# Mutating a minibinder against a Dyadobacter DUF3108 protein

The target is a DUF3108 domain-containing protein from Dyadobacter.

Target sequence: MKQTLYLLSFMLFAGFISAAQAPNSIPGEYHLQGVMETASALLLKPDSTFELYFSYGAMDRQGNGKWQFQDGKIILNSRPRPERDFALVTSKIASDDFTTIKIVDSNAQILPFFETLIKTSGGEKYGKMNQEGIFQIPKTKTTGIDLFFTLAPERYTSFPVESDDNYFEFRIEPWIIEIFVENIVLKPEKDGLVGEHPLLKGDAFSYEKMK

Starting binder: MTIREFLEERLGGKSGVSFMEVEEIAKELVQRYDDLDEIIEELEEYLDEEEFEDRDVTLSQFRRALYRAWDEKQ

Predicted structure:
Amino acid sequence: MKQTLYLLSFMLFAGFISAAQAPNSIPGEYHLQGVMETASALLLKPDSTFELYFSYGAMDRQGNGKWQFQDGKIILNSRPRPERDFALVTSKIASDDFTTIKIVDSNAQILPFFETLIKTSGGEKYGKMNQEGIFQIPKTKTTGIDLFFTLAPERYTSFPVESDDNYFEFRIEPWIIEIFVENIVLKPEKDGLVGEHPLLKGDAFSYEKMK
Amino acid sequence: MTIREFLEERLGGKSGVSFMEVEEIAKELVQRYDDLDEIIEELEEYLDEEEFEDRDVTLSQFRRALYRAWDEKQ
Repeated sequence: MKQTLYLLSFMLFAGFISAAQAPNSIPGEYHLQGVMETASALLLKPDSTFELYFSYGAMDRQGNGKWQFQDGKIILNSRPRPERDFALVTSKIASDDFTTIKIVDSNAQILPFFETLIKTSGGEKYGKMNQEGIFQIPKTKTTGIDLFFTLAPERYTSFPVESDDNYFEFRIEPWIIEIFVENIVLKPEKDGLVGEHPLLKGDAFSYEKMK
Repeated sequence: MTIREFLEERLGGKSGVSFMEVEEIAKELVQRYDDLDEIIEELEEYLDEEEFEDRDVTLSQFRRALYRAWDEKQ
């Protein structure tokens, strides 16, 4: 009775102190170390938001969200990733001879960086988009379409096809290069952080705090 | 060596791979072996048996990388 009330009060007070009292040394700019051909920076802000930057190949990507300090660990989360990075704009029967995939965007220079796997009853057909955003094969019964952007290679979008259509036109969603973060865990160290990265596999990446 | 032995050498002890590793491994698989369907079948079985995290995403990344490398080989 009285002892139970004190225990509950103590637990609430301890939880409040822990949640409200992230070490003042945690906010700052951190740079990923020791990963060949990449550059990545994590900015942990005093208002419990973060910005994440990642550079690989010809593409710079970024994301943002909130960080929390719990049980001696930093946990990062962004907004939920949207289900698809492409939207089907047009689907129809357009040719007696061909099956066509087209990606449309106002920036034609990115169109050749898209790829597709066309799923058929007889197997998969791989293709690269040309400078007009088009890939075309001899007409085939299509059961699904996977779309890839080679500059964000960790993700793809899949569309089931239950019609006899042979022309498919897609637009690119504005978040296609955005970095989404789900429960990424980092541990403070003397001179930085050690832990995960949303675009890499592993749990012991080293981040150095900048001065 | 067999496809399975290659996969155990390159992926053994792991529960996940980066997209950079996927590209590298796919190129090596296509260079070493002459049957793309067998490569894909062995890879799918391996990922299932080893209980890879994000198995469907990983397999899709491998399929794309394998088909691309195969197309370039031709």

None of these binders was made or tested, so all structures and outcomes are predictions.

## R63V/D71V

Problem: How does the starting binder fare with R63V/D71V in helix 4?

Solution: It ranks far lower. Binder R63 originally forms a salt bridge with target E124, and binder D71 rests against target Y126. Valine cannot supply that bridge, but the candidate has no reliable placement, so neither mutation can be singled out.

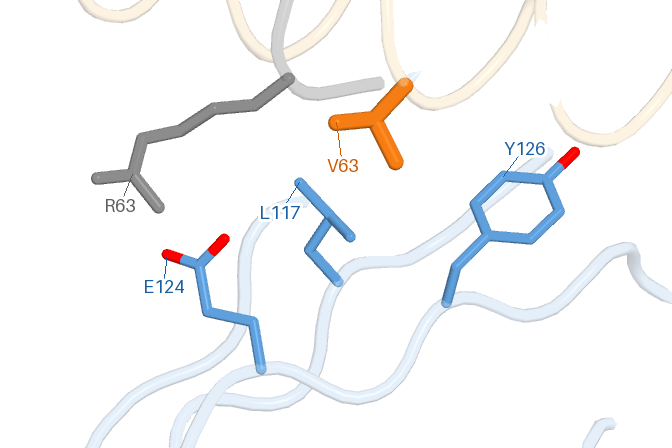
R63V near target L117, E124 and Y126, with the old side chain gray, the new one orange and target residues blue. These views use one predicted model apiece and draw its polar contacts as dashes; the text goes by what most predictions agree on, which may be fewer bonds.

## D54Y/R68N

Problem: What follows from D54Y/R68N, in a loop and helix 4 respectively?

Solution: The candidate scores far below the start. Binder D54 only grazes target K201, whereas binder R68 pairs with target E115, despite the nearby positive charge of target K128. Losing that pairing may matter, though the new binding mode is uncertain.

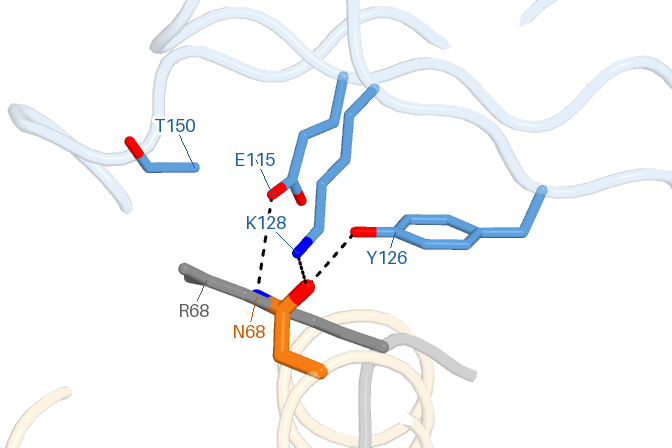
R68N beside target E115, Y126 and K128.

## F19A

Problem: What does F19A in helix 2 do?

Solution: Predicted affinity falls. The phenylalanine nestles among target F54, Y56, P153 and E154, while alanine reaches only P153. The ring probably fills an aromatic patch that a methyl group cannot cover.

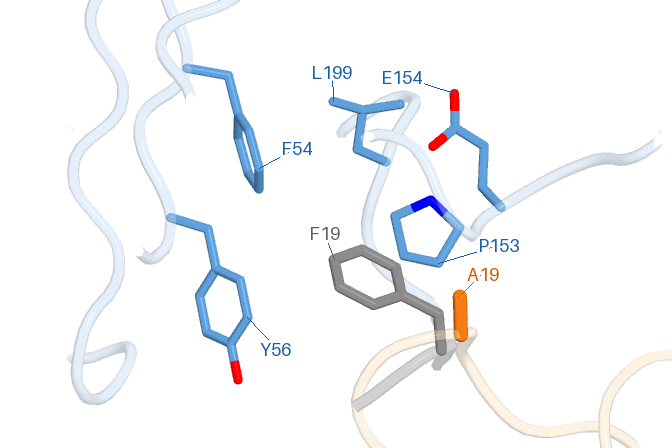
F19A among target F54, Y56, P153 and E154.

## R64F

Problem: R64F exchanges a charge for a ring in helix 4. How does it rank?

Solution: Far higher, making this the best design so far. Arginine bridges to target E115 and touches F148. Phenylalanine gives up the bridge but lies against target E115, T116, L117, Y126, D146 and F148. Burying this strand surface apparently outweighs the lost charge pair.

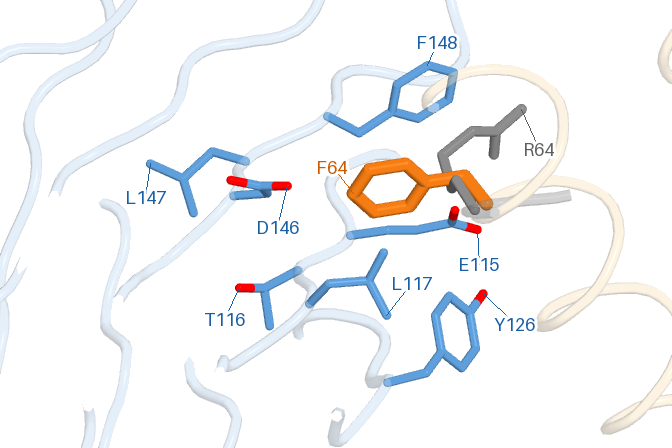
R64F against target E115, L117, Y126 and F148.

## S18H/F19W

Problem: With R64F carried forward, what comes of S18H/F19W?

Solution: The modelled interface deteriorates. Binder loop residue 18 gains contact with target L199 but loses its hydrogen bond to the K201 backbone. Tryptophan meets target P153 and E154 but leaves F54 and Y56, suggesting a poorer fit, though either mutation could be responsible.

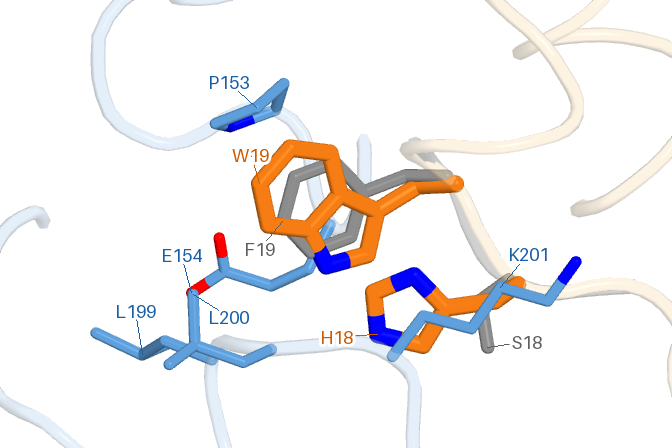
S18H/F19W near target P153, E154 and K201, with the old binder overlaid on the new pose.

## M20Q/Q61L

Problem: M20Q/Q61L makes helix 2 more polar and helix 4 less so. What results?

Solution: The candidate ranks lower. Glutamine at binder 20 keeps methionine's contact with target Y56 but loses T38. Leucine trades a hydrogen bond to the target P153 backbone for contact with F148, E154 and R155. Binder F19 also leaves target F54, so looser helix 2 packing may contribute.

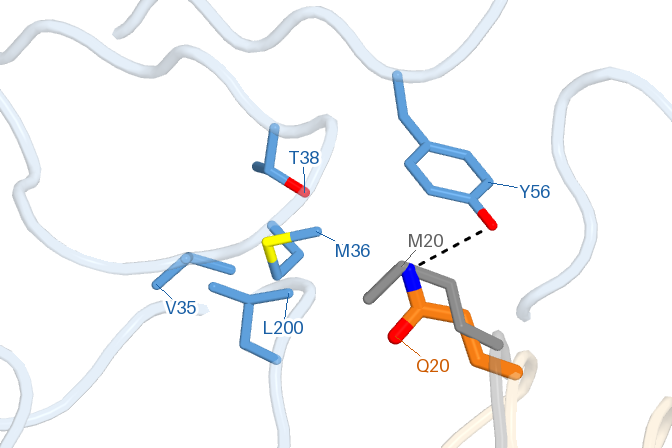
M20Q near target T38 and Y56.

## M20T/F64L

Problem: How do the smaller side chains of M20T/F64L fare?

Solution: Predicted affinity falls sharply. Threonine makes no lasting contact, giving up target T38 and Y56. Leucine retains only target Y126 and F148 from the ring's broad footprint. Both losses of packing plausibly contribute.

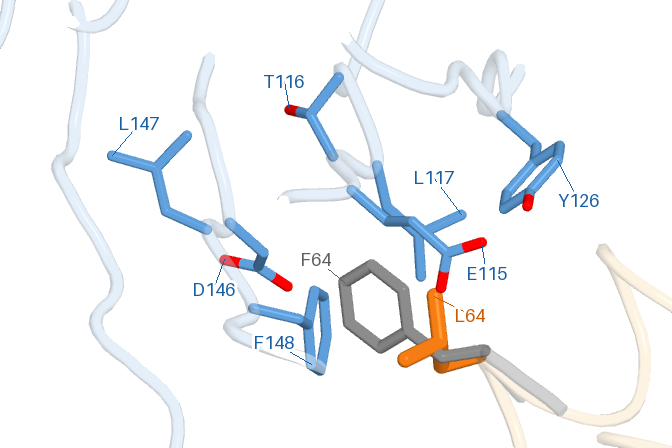
F64L facing target L117, Y126 and F148.

## R63N/R68F

Problem: Where does R63N/R68F stand against the best design so far?

Solution: It scores far below. The mutations remove the binder charges that pair with target E124 and E115, respectively. Those bridges may anchor helix 4, but the candidate cannot be placed reliably enough to tell.

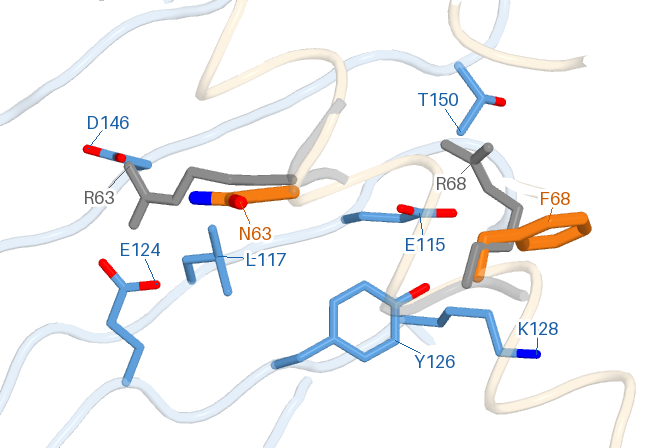
R63N/R68F near target E115, E124 and Y126.

## F64Y/R68Y

Problem: What happens when F64Y/R68Y adds tyrosines to helix 4?

Solution: The candidate ranks far lower, with no dependable bound arrangement. Binder 64 gains a hydroxyl that may be hard to bury, and binder 68 loses the charge that pairs with target E115. Their separate effects are unknown.

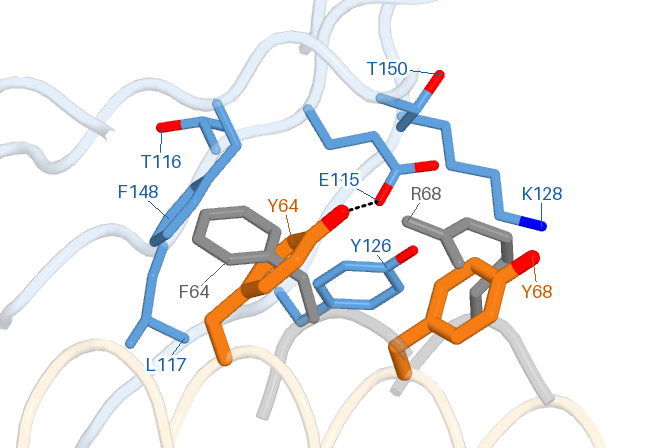
F64Y/R68Y beside target E115, Y126 and F148.

## S18H/Q61L

Problem: What is the effect of combining S18H/Q61L?

Solution: The ranking is essentially unchanged, and neither mutation is kept. Histidine hydrogen-bonds to the target backbone at L200 instead of K201, while leucine touches target F148, E154, R155 and Y156. Binder F19 shifts off target F54 and Y56, so gains and losses may cancel.

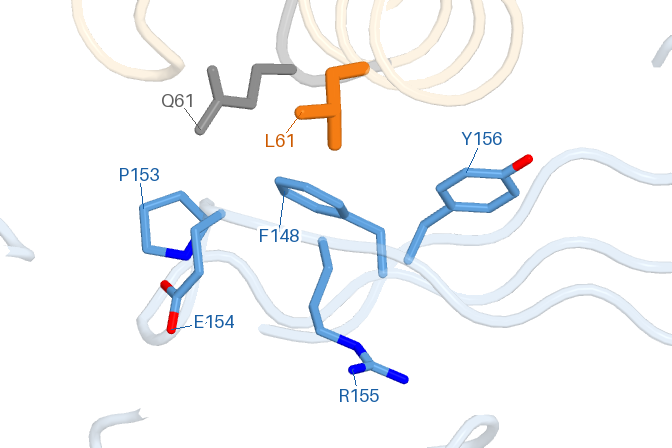
Q61L among target F148, E154, R155 and Y156.

## S18E/R63A

Problem: S18E/R63A makes the binder more negative. How does the interface respond?

Solution: The modelled interface deteriorates greatly. Glutamate preserves the hydrogen bond to the target K201 backbone, but alanine loses the bridge to target E124 and merely brushes L117. The missing bridge seems the likelier cause, although it is not tested alone.

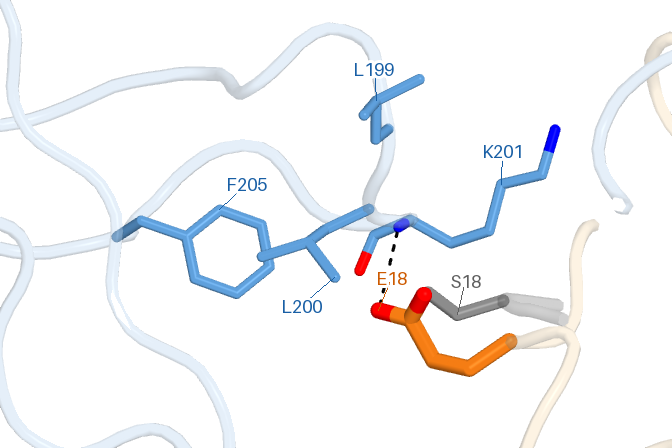
S18E beside target L199, L200 and K201.

## D56E/R68Q

Problem: How does D56E/R68Q in helix 4 score?

Solution: Far below the best design so far. Binder 56 hardly reaches target Y156 in either form. Glutamine at binder 68 touches target K128 but forfeits the E115 salt bridge, a plausible cause. Binder F19 also loses target F54 and Y56.

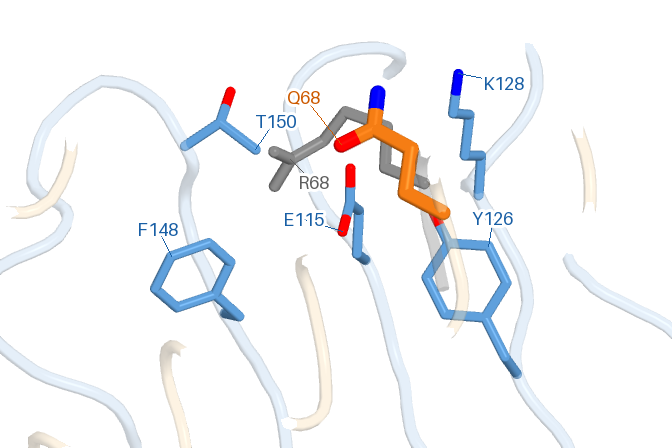
R68Q near target E115, Y126 and K128.

## Q61L/R63K

Problem: What does Q61L/R63K in helix 4 bring?

Solution: Predicted affinity rises, and both mutations join R64F in the best design so far. Leucine replaces the hydrogen bond to target P153 with packing against F148, E154 and R155. Lysine keeps the bridge to target E124 and also rests against it. Binder V57 and S60 gain interactions with target Y156. Added packing with the charge preserved may explain the gain, but neither mutation earns sole credit.

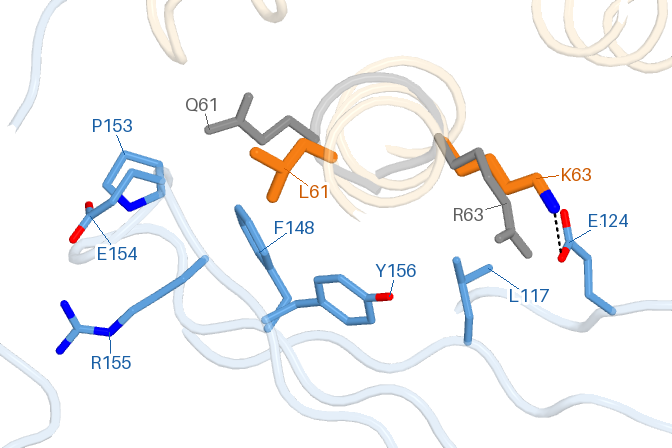
Q61L/R63K near target E124, F148, E154 and R155.

## M20L

Problem: On this new background, what does M20L do?

Solution: Predicted affinity holds about level, and methionine stays. Both side chains touch target T38 and Y56, suggesting that either hydrophobic residue serves here.

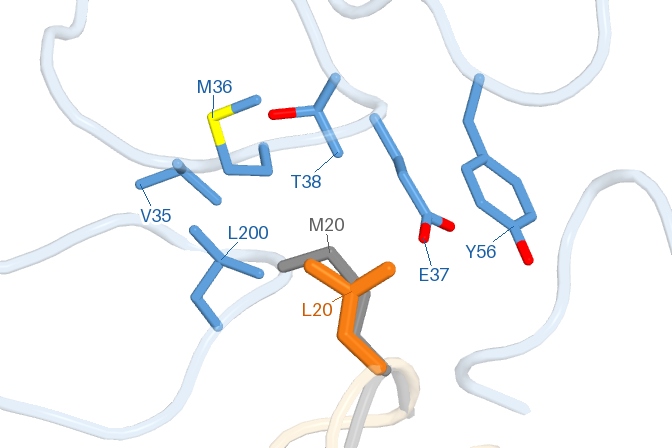
M20L beside target T38 and Y56.

## S18N/F19H

Problem: How does a candidate with S18N/F19H compare?

Solution: It ranks lower. Asparagine touches target K201 as serine does. Histidine keeps target P153 and E154 and adds L199, but loses F54 and Y56. Its polar ring probably suits that aromatic patch less well, though S18N may contribute.

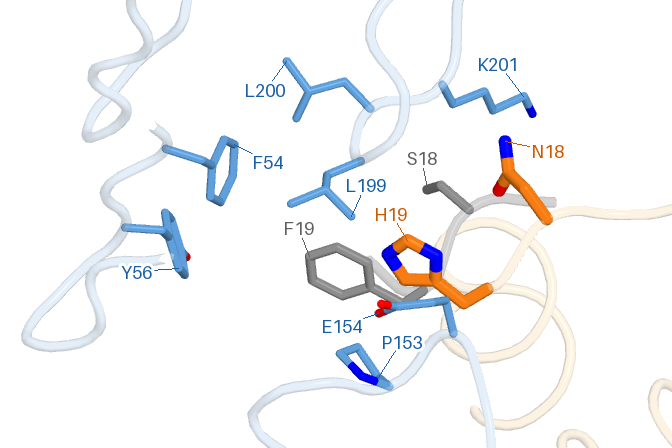
S18N/F19H near target F54, Y56, P153 and K201.

## The resulting design

The overall best is Q61L/R63K/R64F, which ranks far above the start and has a confidently predicted interface.

Final binder: MTIREFLEERLGGKSGVSFMEVEEIAKELVQRYDDLDEIIEELEEYLDEEEFEDRDVTLSLFKFALYRAWDEKQ

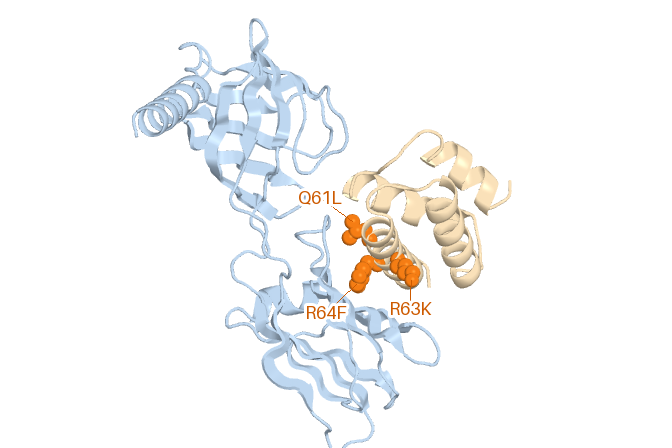
The final complex, with the target pale blue, the binder pale orange and the Q61L/R63K/R64F side chains as orange spheres.

## What this target wants

The predictions favor two phenylalanine anchors on the binder: F64 on the strands around target L117, Y126 and F148, and F19 against target F54 and Y56. They also favor positive charges at binder 63 and 68, facing target E124 and E115, although that evidence comes from paired mutations. Methionine or leucine suits binder 20. Leucine at binder 61 is favored alongside K63, but brings no net gain in its other pairings.

The changes to avoid, by these predictions, are shrinking binder F19 to alanine and neutralizing binder 63 or 68. Candidates with tryptophan or histidine at 19, polar residues at 20, or leucine or tyrosine at 64 also rank lower, though each carries a second mutation.